Editing a nanobody against the bacterial protein HPr, round by round

HPr is a small bacterial protein that relays phosphate groups during sugar uptake. The binder is a nanobody, a single antibody domain that meets its target mainly through three loops, CDR1, CDR2 and CDR3. Residues in both chains are numbered sequentially along the sequences shown here.

Target sequence: MTRKPHAQQPANGHAVVKDLTIVNRFGIHARPAALFVRTASQFACDIEVEKNGSTVSAKSIMGLLTLEGSQGSVIRIRARGADAKEAVAALQELIEKKFYED
Starting binder sequence: QVQLVESGGGLVQAGGSLRLSCAASGSTISGPFDGWYRQAPGKQRELVAAIIEDEFTFYADSVKGRFTLSRDNAKNTVYLQMNSLKPEDTAVYYCNVDDRPDYWGQGTQVTVSS

Predicted structure:
């Protein structure tokens, strides 16, 4: 197998991945989706959210709404970039606080 | 409990304009969500425009540059200015101020003829 070395690849290609359970009563409707996007948009990294084989940008309200992230659903957050760890931590906290809906 | 009255819909030719109003009572419109959804026949309700947390304004891609969301806190009213209307904008338009997925008013019909 011939692979070219890529000196920048470890920092740029490194993904932070976290599976999180949606815990707020109404799940990801428009307000939680907007808060998710606002939080994700504070970070420069690429952030994707996956559920049941569908992947959308964490920076797209319409994308997040299409996932139909109901209470009890597991979503996978995948972030790539220098601030990816911080981004995932911030999004995890938002979900754990139930999007401030209780 | 919040009560919402949508108005301002009607029949308009393509390229025309309408201004929808949502008068709220029982709550302020400067809460965590003030927005408009629409539902075309045979389709699911979709988010059109919203002000979230008094700072984050969203517009659906299909309406960006044509629709403008605004509000008048003194009148406790949210407005949707719809310009350059297209037949695909035909729908019942609903406002929502608490973003409760199970909480909808009667809506106001917008029909855009070609």
């Amino acid at each position: 197998m011939t692979r070219k070395p890529h000196a920048q690849q470890p920092a740029n290609g490194h993904a932070v991945v976290k599976d999180l359970t949606i815990v707020n009563r109404f799940g990801i409707h428009a307000r939680p989706a907007a808060l998710f996007v606002r939080t994700a948009s504070q970070f420069a990294c690429d952030i994707e959210v996956e559920k049941n084989g569908s992947t959308v940008s964490a920076k797209s309200i319409m994308g997040l709404l299409t996932l139909e992230g109901s209470q009890g659903s597991v979503i996978r957050i995948r972030a790539r970039g220098a601030d990816a760890k911080e981004a995932v931590a911030a999004l995890q906290e938002l979900i754990e606080k139930k999007f401030y809906e209780d | 409990q919040v009560q919402l009255v949508e108005s301002g819909g009607g029949l308009v030719q393509a390229g025309g304009s309408l201004r929808l109003s949502c008068a709220a009572s029982g709550s302020t419109i400067s809460g965590p969500f003030d927005g408009w959804y629409r539902q075309a026949p045979g389709k699911q309700r979709e988010l059109v425009a919203a002000i979230i947390e008094d700072e984050f304004t969203f517009y659906a891609d299909s309406v960006k540059g044509r629709f403008t969301l605004s509000r008048d806190n003194a009148k406790n009213t949210v407005y949707l200015q719809m310009n350059s209307l297209k037949p695909e904008d035909t729908a019942v338009y609903y406002c929502n101020v608490d973003d409760r997925p199970d909480y909808w008013g009667q809506g106001t019909q917008v029909t855009v003829s070609s």

The site on HPr is mostly helical. Target residues A30, A34, L35, V37, I61, M62 and L65 give it a greasy character, R31 and R38 add positive charge, and H29, K59 and S60 lie in neighboring loops. P32 and S41 complete it.

The structures and the verdicts below are all computed; they reflect how good an interface looks to a model, and no experiment stands behind them. Each round edits the current lead, which changes only when a variant is predicted to beat it.

1. Round 1 combined P32Y and F33L in CDR1, I52T in CDR2 and R100K in CDR3. The set was disfavored by the calculation, so the starting design remained the current lead. Neither version had a binding pose that could be trusted, so no contacts explain the result. In chemical terms, position 32 gained an aromatic ring, 33 lost one, 52 went from greasy to polar, and 100 kept its positive charge.

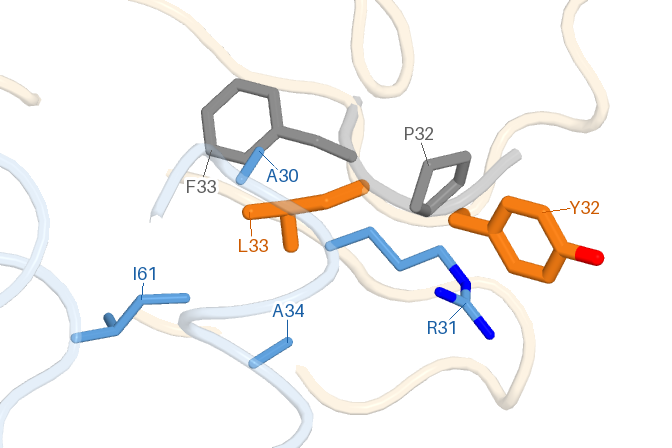
Binder edits F33L and P32Y near target residues A30, R31, A34 and I61, with the old side chains gray, the new ones orange and the target's residues blue. These views use one predicted model apiece and draw its polar contacts as dashes; the description keeps to bonds found in a majority of the models.

2. In round 2 the edits were F33W in CDR1, F56I and F58L in CDR2, and D102S in CDR3. Predicted affinity was lower, and the starting design stayed in the lead. F33W swapped one aromatic for a larger one, F56I and F58L replaced rings with smaller greasy chains, and D102S removed a negative charge. Again there was no reliable pose on either side, so the cause stays open.

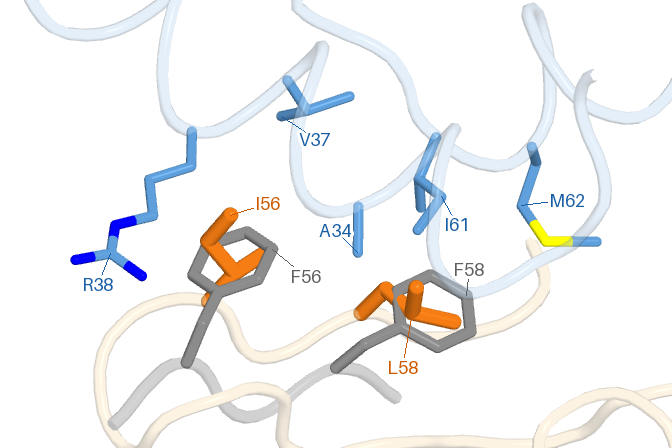
Binder edits F56I and F58L, shown with target residues A34, V37, R38, I61 and M62.

3. Round 3 brought I52L and F58V in CDR2 together with D99E in CDR3. The trio came out far ahead in the prediction and became the current lead. A believable pose now appeared. L52 lay against target A34, L35 and R38, while V58 nestled against A34, V37 and I61. E99 hydrogen-bonded to H29, touched A30, and used its side chain to hydrogen-bond the backbone of A30 and R31. Greasy chains on a greasy patch and an acid among polar partners probably suit this site, but the three edits cannot be ranked against each other.

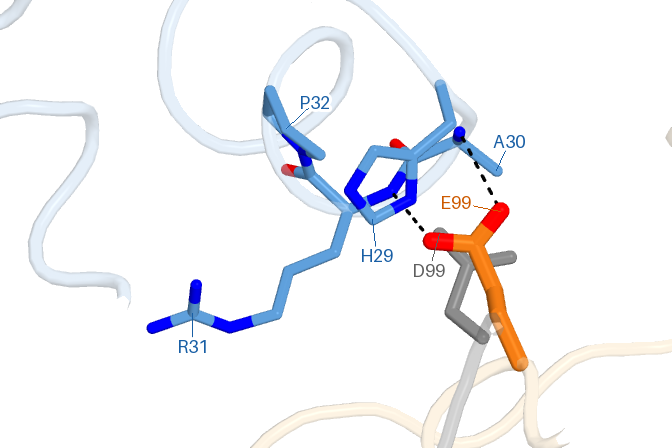
Binder edit D99E beside target residues H29, A30, R31 and P32.

4. Round 4 made one edit, E99L in CDR3. It was predicted to be damaging, and the lead kept its glutamate. E99 had been hydrogen-bonded to target H29 and to the backbone of A30 and R31; L99 made no lasting contact with the target. Since this was the only change, the loss belongs to it. The likely reason is that leucine's side chain cannot form hydrogen bonds.

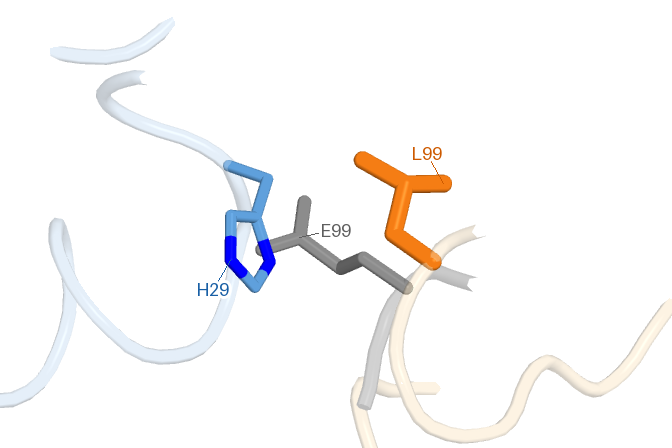
Binder edit E99L near target residue H29, with the old binder laid onto the new pose.

5. Round 5 was another single edit, F33D in CDR1. Predicted affinity was far lower, and the lead was unchanged. F33 had rested against target A30, R31 and A34, and with aspartate there the model no longer gave a dependable pose. A small charged side chain probably cannot replace the ring's greasy surface against the two alanines, even with R31 close by.

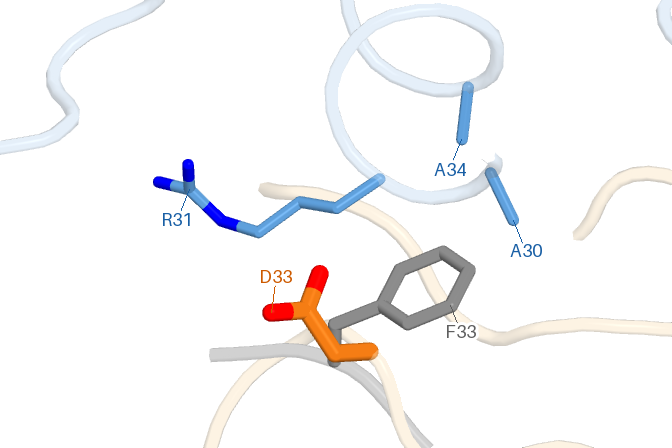
Binder edit F33D laid onto the earlier design's pose, with target residues A30, R31 and A34.

6. Round 6 changed F33Y in CDR1 along with L52F, D54K and F56W in CDR2. The calculation strongly disfavored the set, which was dropped. In the lead, D54 formed a salt bridge with target R38, and F56 covered V37 and R38. The variant had no credible pose. D54K would place a positive charge near the positive R38, a plausible source of trouble, though four simultaneous edits leave the blame shared.

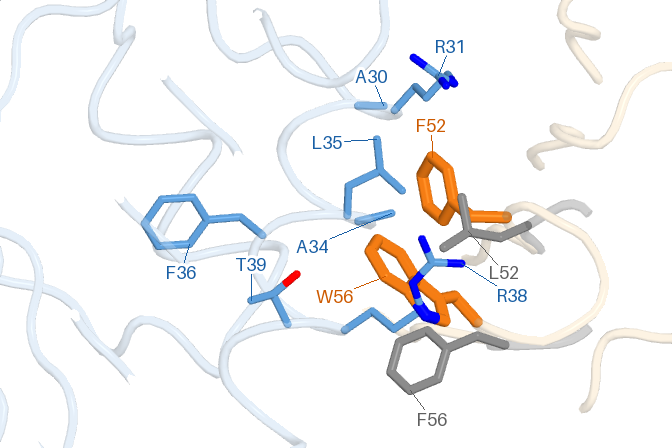
Binder edits L52F and F56W laid onto the earlier design's pose, with target residues including A34, L35 and R38.

7. Round 7 tried F33L in CDR1 with D54G, F56L and Y59L in CDR2. It fell far behind in the prediction, and the lead stood. Two rings that had covered the target, F33 and F56, became leucines, and D54G removed the acid paired with target R38. Y59 had only brushed I61. No convincing pose survived, perhaps because so much aromatic surface and charge went at once; no single edit can be singled out.

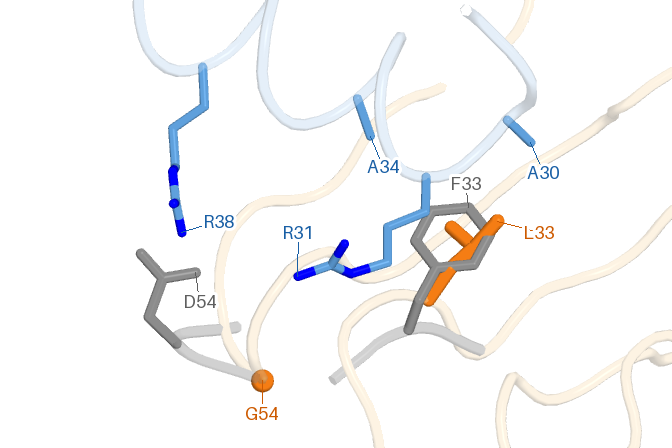
Binder edits F33L and D54G laid onto the earlier design's pose, with target residues A30, R31, A34 and R38.

8. Round 8 put F33L in CDR1 alongside D54T and F56H in CDR2. This, too, was predicted to be highly damaging, and nothing was carried forward. Threonine is polar but uncharged, so it could not keep the salt bridge to target R38, and histidine is more polar than the phenylalanine that had covered V37 and R38. Those losses may have added up. The pose was again unreliable, and the edits were not separated.

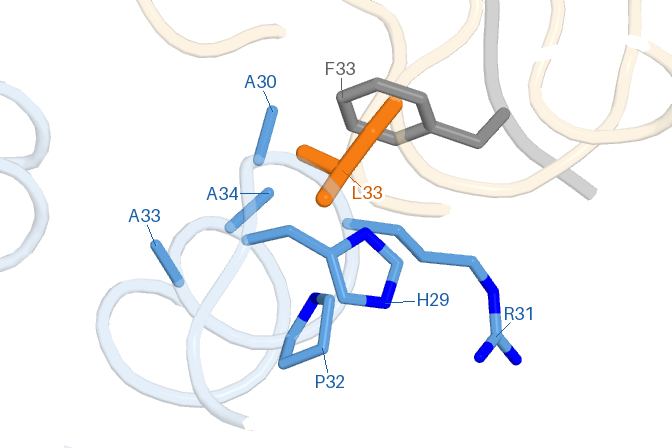
Binder edit F33L laid onto the earlier design's pose, with target residues including A30, R31 and A34.

9. Round 9 made the single edit P32R in CDR1. It was favored by the calculation and became the current lead. P32 had only grazed target R31, and R32 set a second positive charge close to that same arginine. Like charges should repel, so the contacts do not account for the gain, and its cause remains unknown.

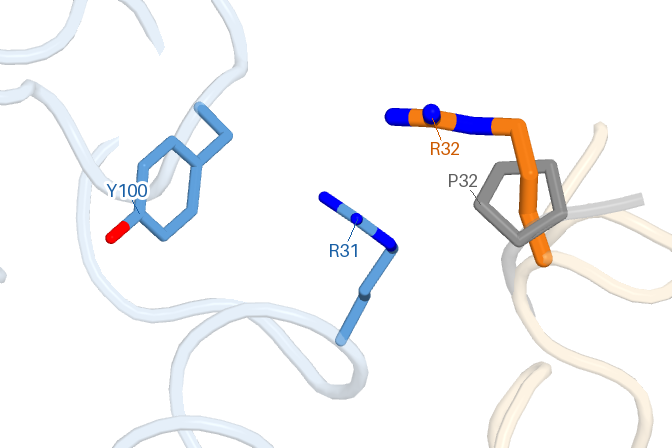
Binder edit P32R with target residues R31 and Y100.

10. Round 10 tested E55D in CDR2. Predicted affinity was essentially unchanged, and the lead kept E55. Neither side chain had a lasting contact with the target, and both are negatively charged, which probably explains the indifference. Elsewhere, the framework residue L47 lost its contact with target L65, without a visible penalty.

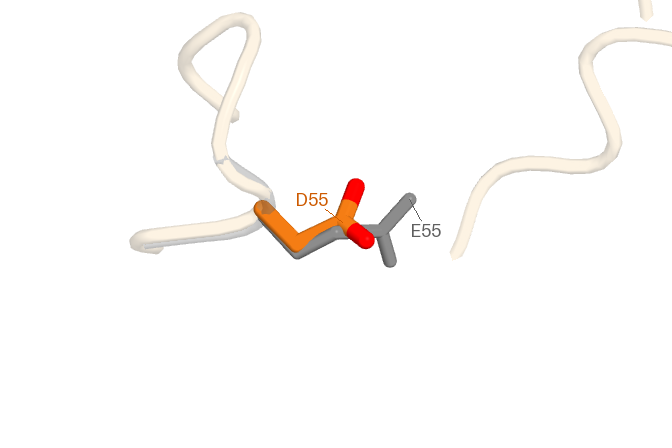
Binder edit E55D, with no target residue close enough to be drawn.

11. Round 11 joined R32D in CDR1, L52V and V58P in CDR2, and E99D in CDR3. The prediction put it far behind, and the lead held. The pose shifted. D99 kept every contact listed for E99, but V52 reached only target A30, and P58 touched only I61. F33 lost A34 and L47 lost I61, while E55 gained a salt bridge with R38. Thinner greasy coverage is a reasonable suspect, though not a proven one.

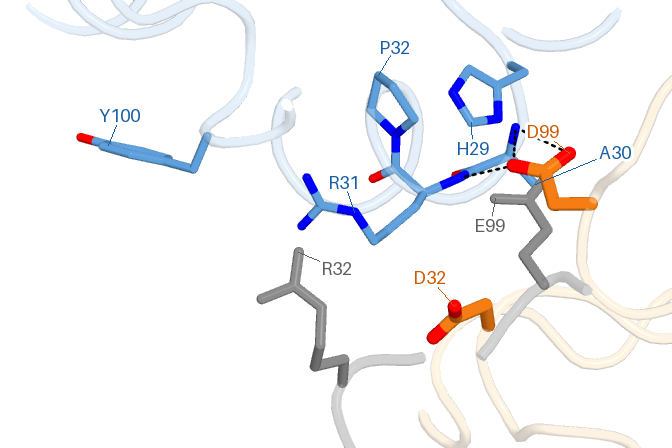
Binder edits E99D and R32D, with target residues including H29, A30 and R31.

12. Round 12 was I29L, a single edit in CDR1. It was predicted to be tolerated, with no real change in affinity, and the lead was kept as it was. Neither isoleucine nor leucine had a stable contact with the target here. The two are similar in size and equally greasy, so a neutral result is unsurprising.

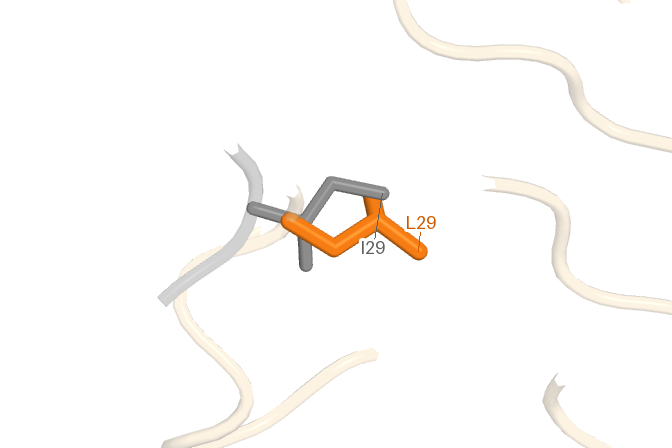
Binder edit I29L, with no target residue close enough to be drawn.

13. Round 13 grouped R32W and F33I in CDR1 with L52Y and F56E in CDR2. Predicted affinity dropped steeply, and the set was discarded. F33I removed the ring lying on target A30, R31 and A34, and F56E put a charge where a ring had covered V37 and R38. No pose could be trusted afterward. Losing greasy aromatic surface at two positions may have contributed, but the edits were never tried apart.

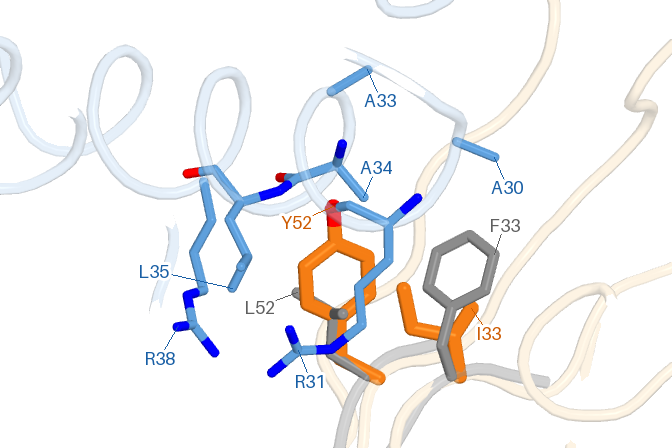
Binder edits F33I and L52Y laid onto the earlier design's pose, with target residues including A30, A34, L35 and R38.

14. Round 14 carried R32K and F33I in CDR1 and F56M in CDR2. It came out far behind in the prediction, so the lead stayed put. R32K preserved the positive charge near target R31, while F33I and F56M exchanged rings for flexible or branched greasy chains. The pose was lost once more. Greasiness without a ring may not be enough at 33 and 56, though the trio cannot settle it.

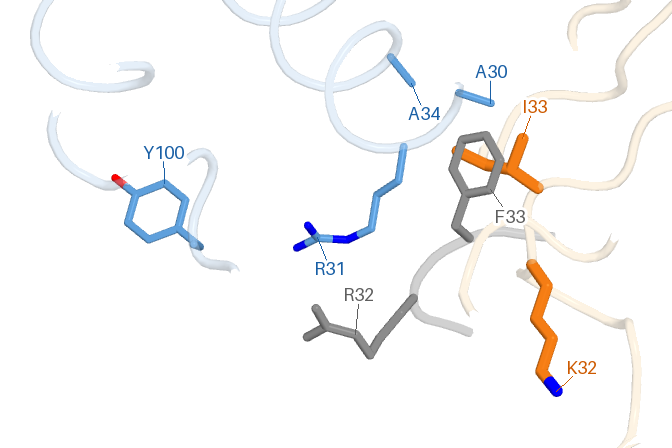
Binder edits F33I and R32K, with target residues A30, R31, A34 and Y100.

15. Round 15 set R32N in CDR1 beside L52F, E53H and F56V in CDR2. The calculation disfavored it by a wide margin, and it was not adopted. F52 kept leucine's contacts with target A34, L35 and R38. V56, however, held only R38 and lost V37, and H53 lost the light touch E53 had on R31. D54 also lost its packing against R38. The smaller side chain at 56 probably covered less, but it shares the blame with three other edits.

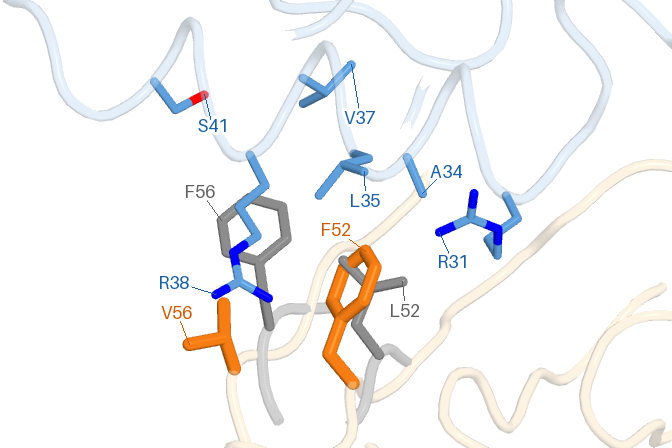
Binder edits L52F and F56V, with target residues including A34, L35, V37 and R38.

16. Round 16 merged D34V in CDR1, E55D and Y59I in CDR2, and D102E in CDR3. The set was predicted to be advantageous and became the current lead. Positions 34, 55 and 102 had no lasting target contact before or after, and I59 brushed target I61 just as Y59 had. F33 even lost its contact with A34. The contacts therefore do not explain the gain, and it cannot be assigned to any one edit.

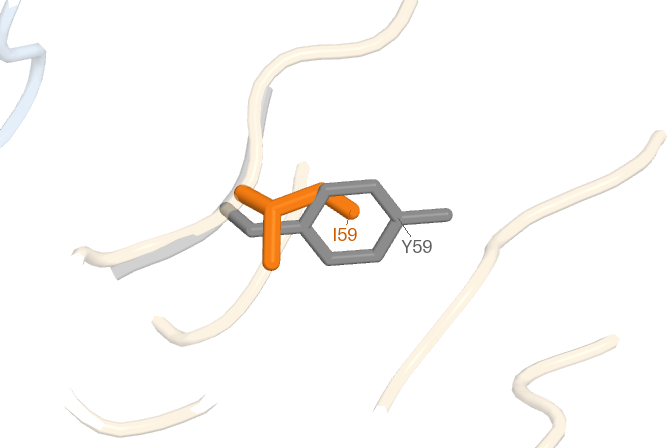
Binder edit Y59I, with no target residue close enough to be drawn.

17. Round 17 introduced L52V and E53V in CDR2 and E99Y in CDR3. Predicted affinity was far lower, and the lead survived. In that lead, E53 formed a salt bridge with target R31, and E99 held its hydrogen bonds to H29 and to the backbone of A30 and R31. The variant had no dependable pose. Valine and tyrosine carry no negative charge, so losing two acids beside a positive patch may have hurt, with L52V as a further possible cause.

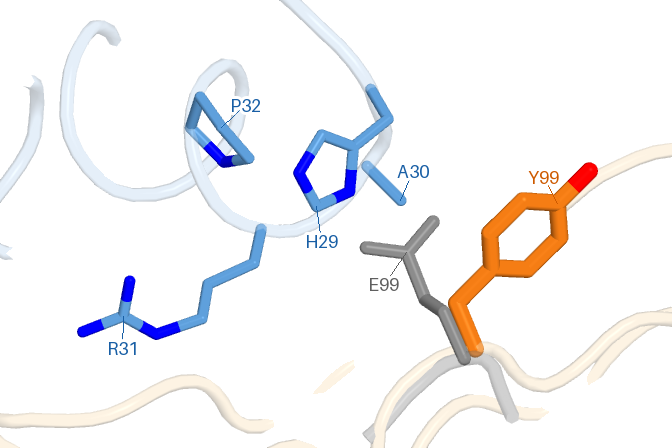
Binder edit E99Y laid onto the earlier design's pose, with target residues H29, A30, R31 and P32.

The overall best is the design from round 16, predicted to be far better than the starting one and modelled with a confident interface.

Final binder sequence: QVQLVESGGGLVQAGGSLRLSCAASGSTISGRFVGWYRQAPGKQRELVAAILEDDFTVIADSVKGRFTLSRDNAKNTVYLQMNSLKPEDTAVYYCNVDERPEYWGQGTQVTVSS

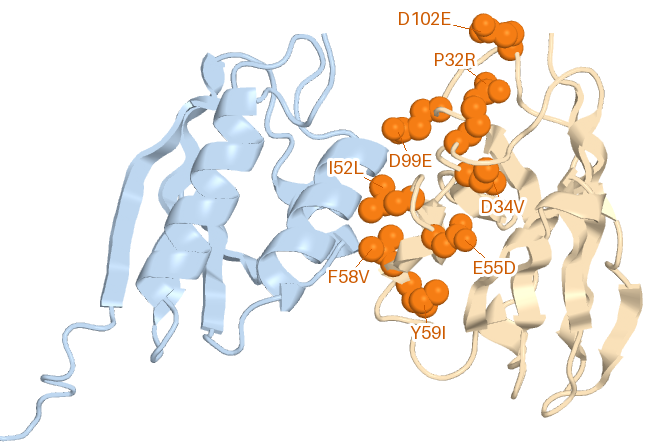
The whole final complex, with the target pale blue, the binder pale orange, and the side chains that differ from the start shown as orange spheres.

What this target wants from a binder

The predictions favor a greasy CDR2 face edged with acids. L52 covers target A34, L35 and R38, F56 covers V37 and R38, and V58 covers A34, V37 and I61. In CDR1, F33 lies on A30 and R31. Position 33 should stay phenylalanine: aspartate alone was predicted to be very damaging, and every other replacement sat in a losing set. The same caution applies to ring loss at 56. At 52, phenylalanine kept leucine's contacts in one losing set, so leucine is the safer choice rather than a proven necessity.

The target's arginines call for negative charge. E53 pairs with R31 and D54 with R38, and every set that removed either acid fared far worse, although none tested it alone. E99 has the clearest case for a polar, acidic side chain, since leucine by itself was predicted to be harmful. Aspartate could make the same contacts, but only within a losing set.

The framework helps too: L47 meets I61 and L65, A60 meets M62, and D61 hydrogen-bonds to S60. Positions 29 and 55 tolerated conservative swaps. Arginine at 32 is favored over proline for reasons the contacts do not show. What to avoid, on these predictions, is a charge at 33, a greasy side chain at 99, and the loss of the acids facing R31 and R38.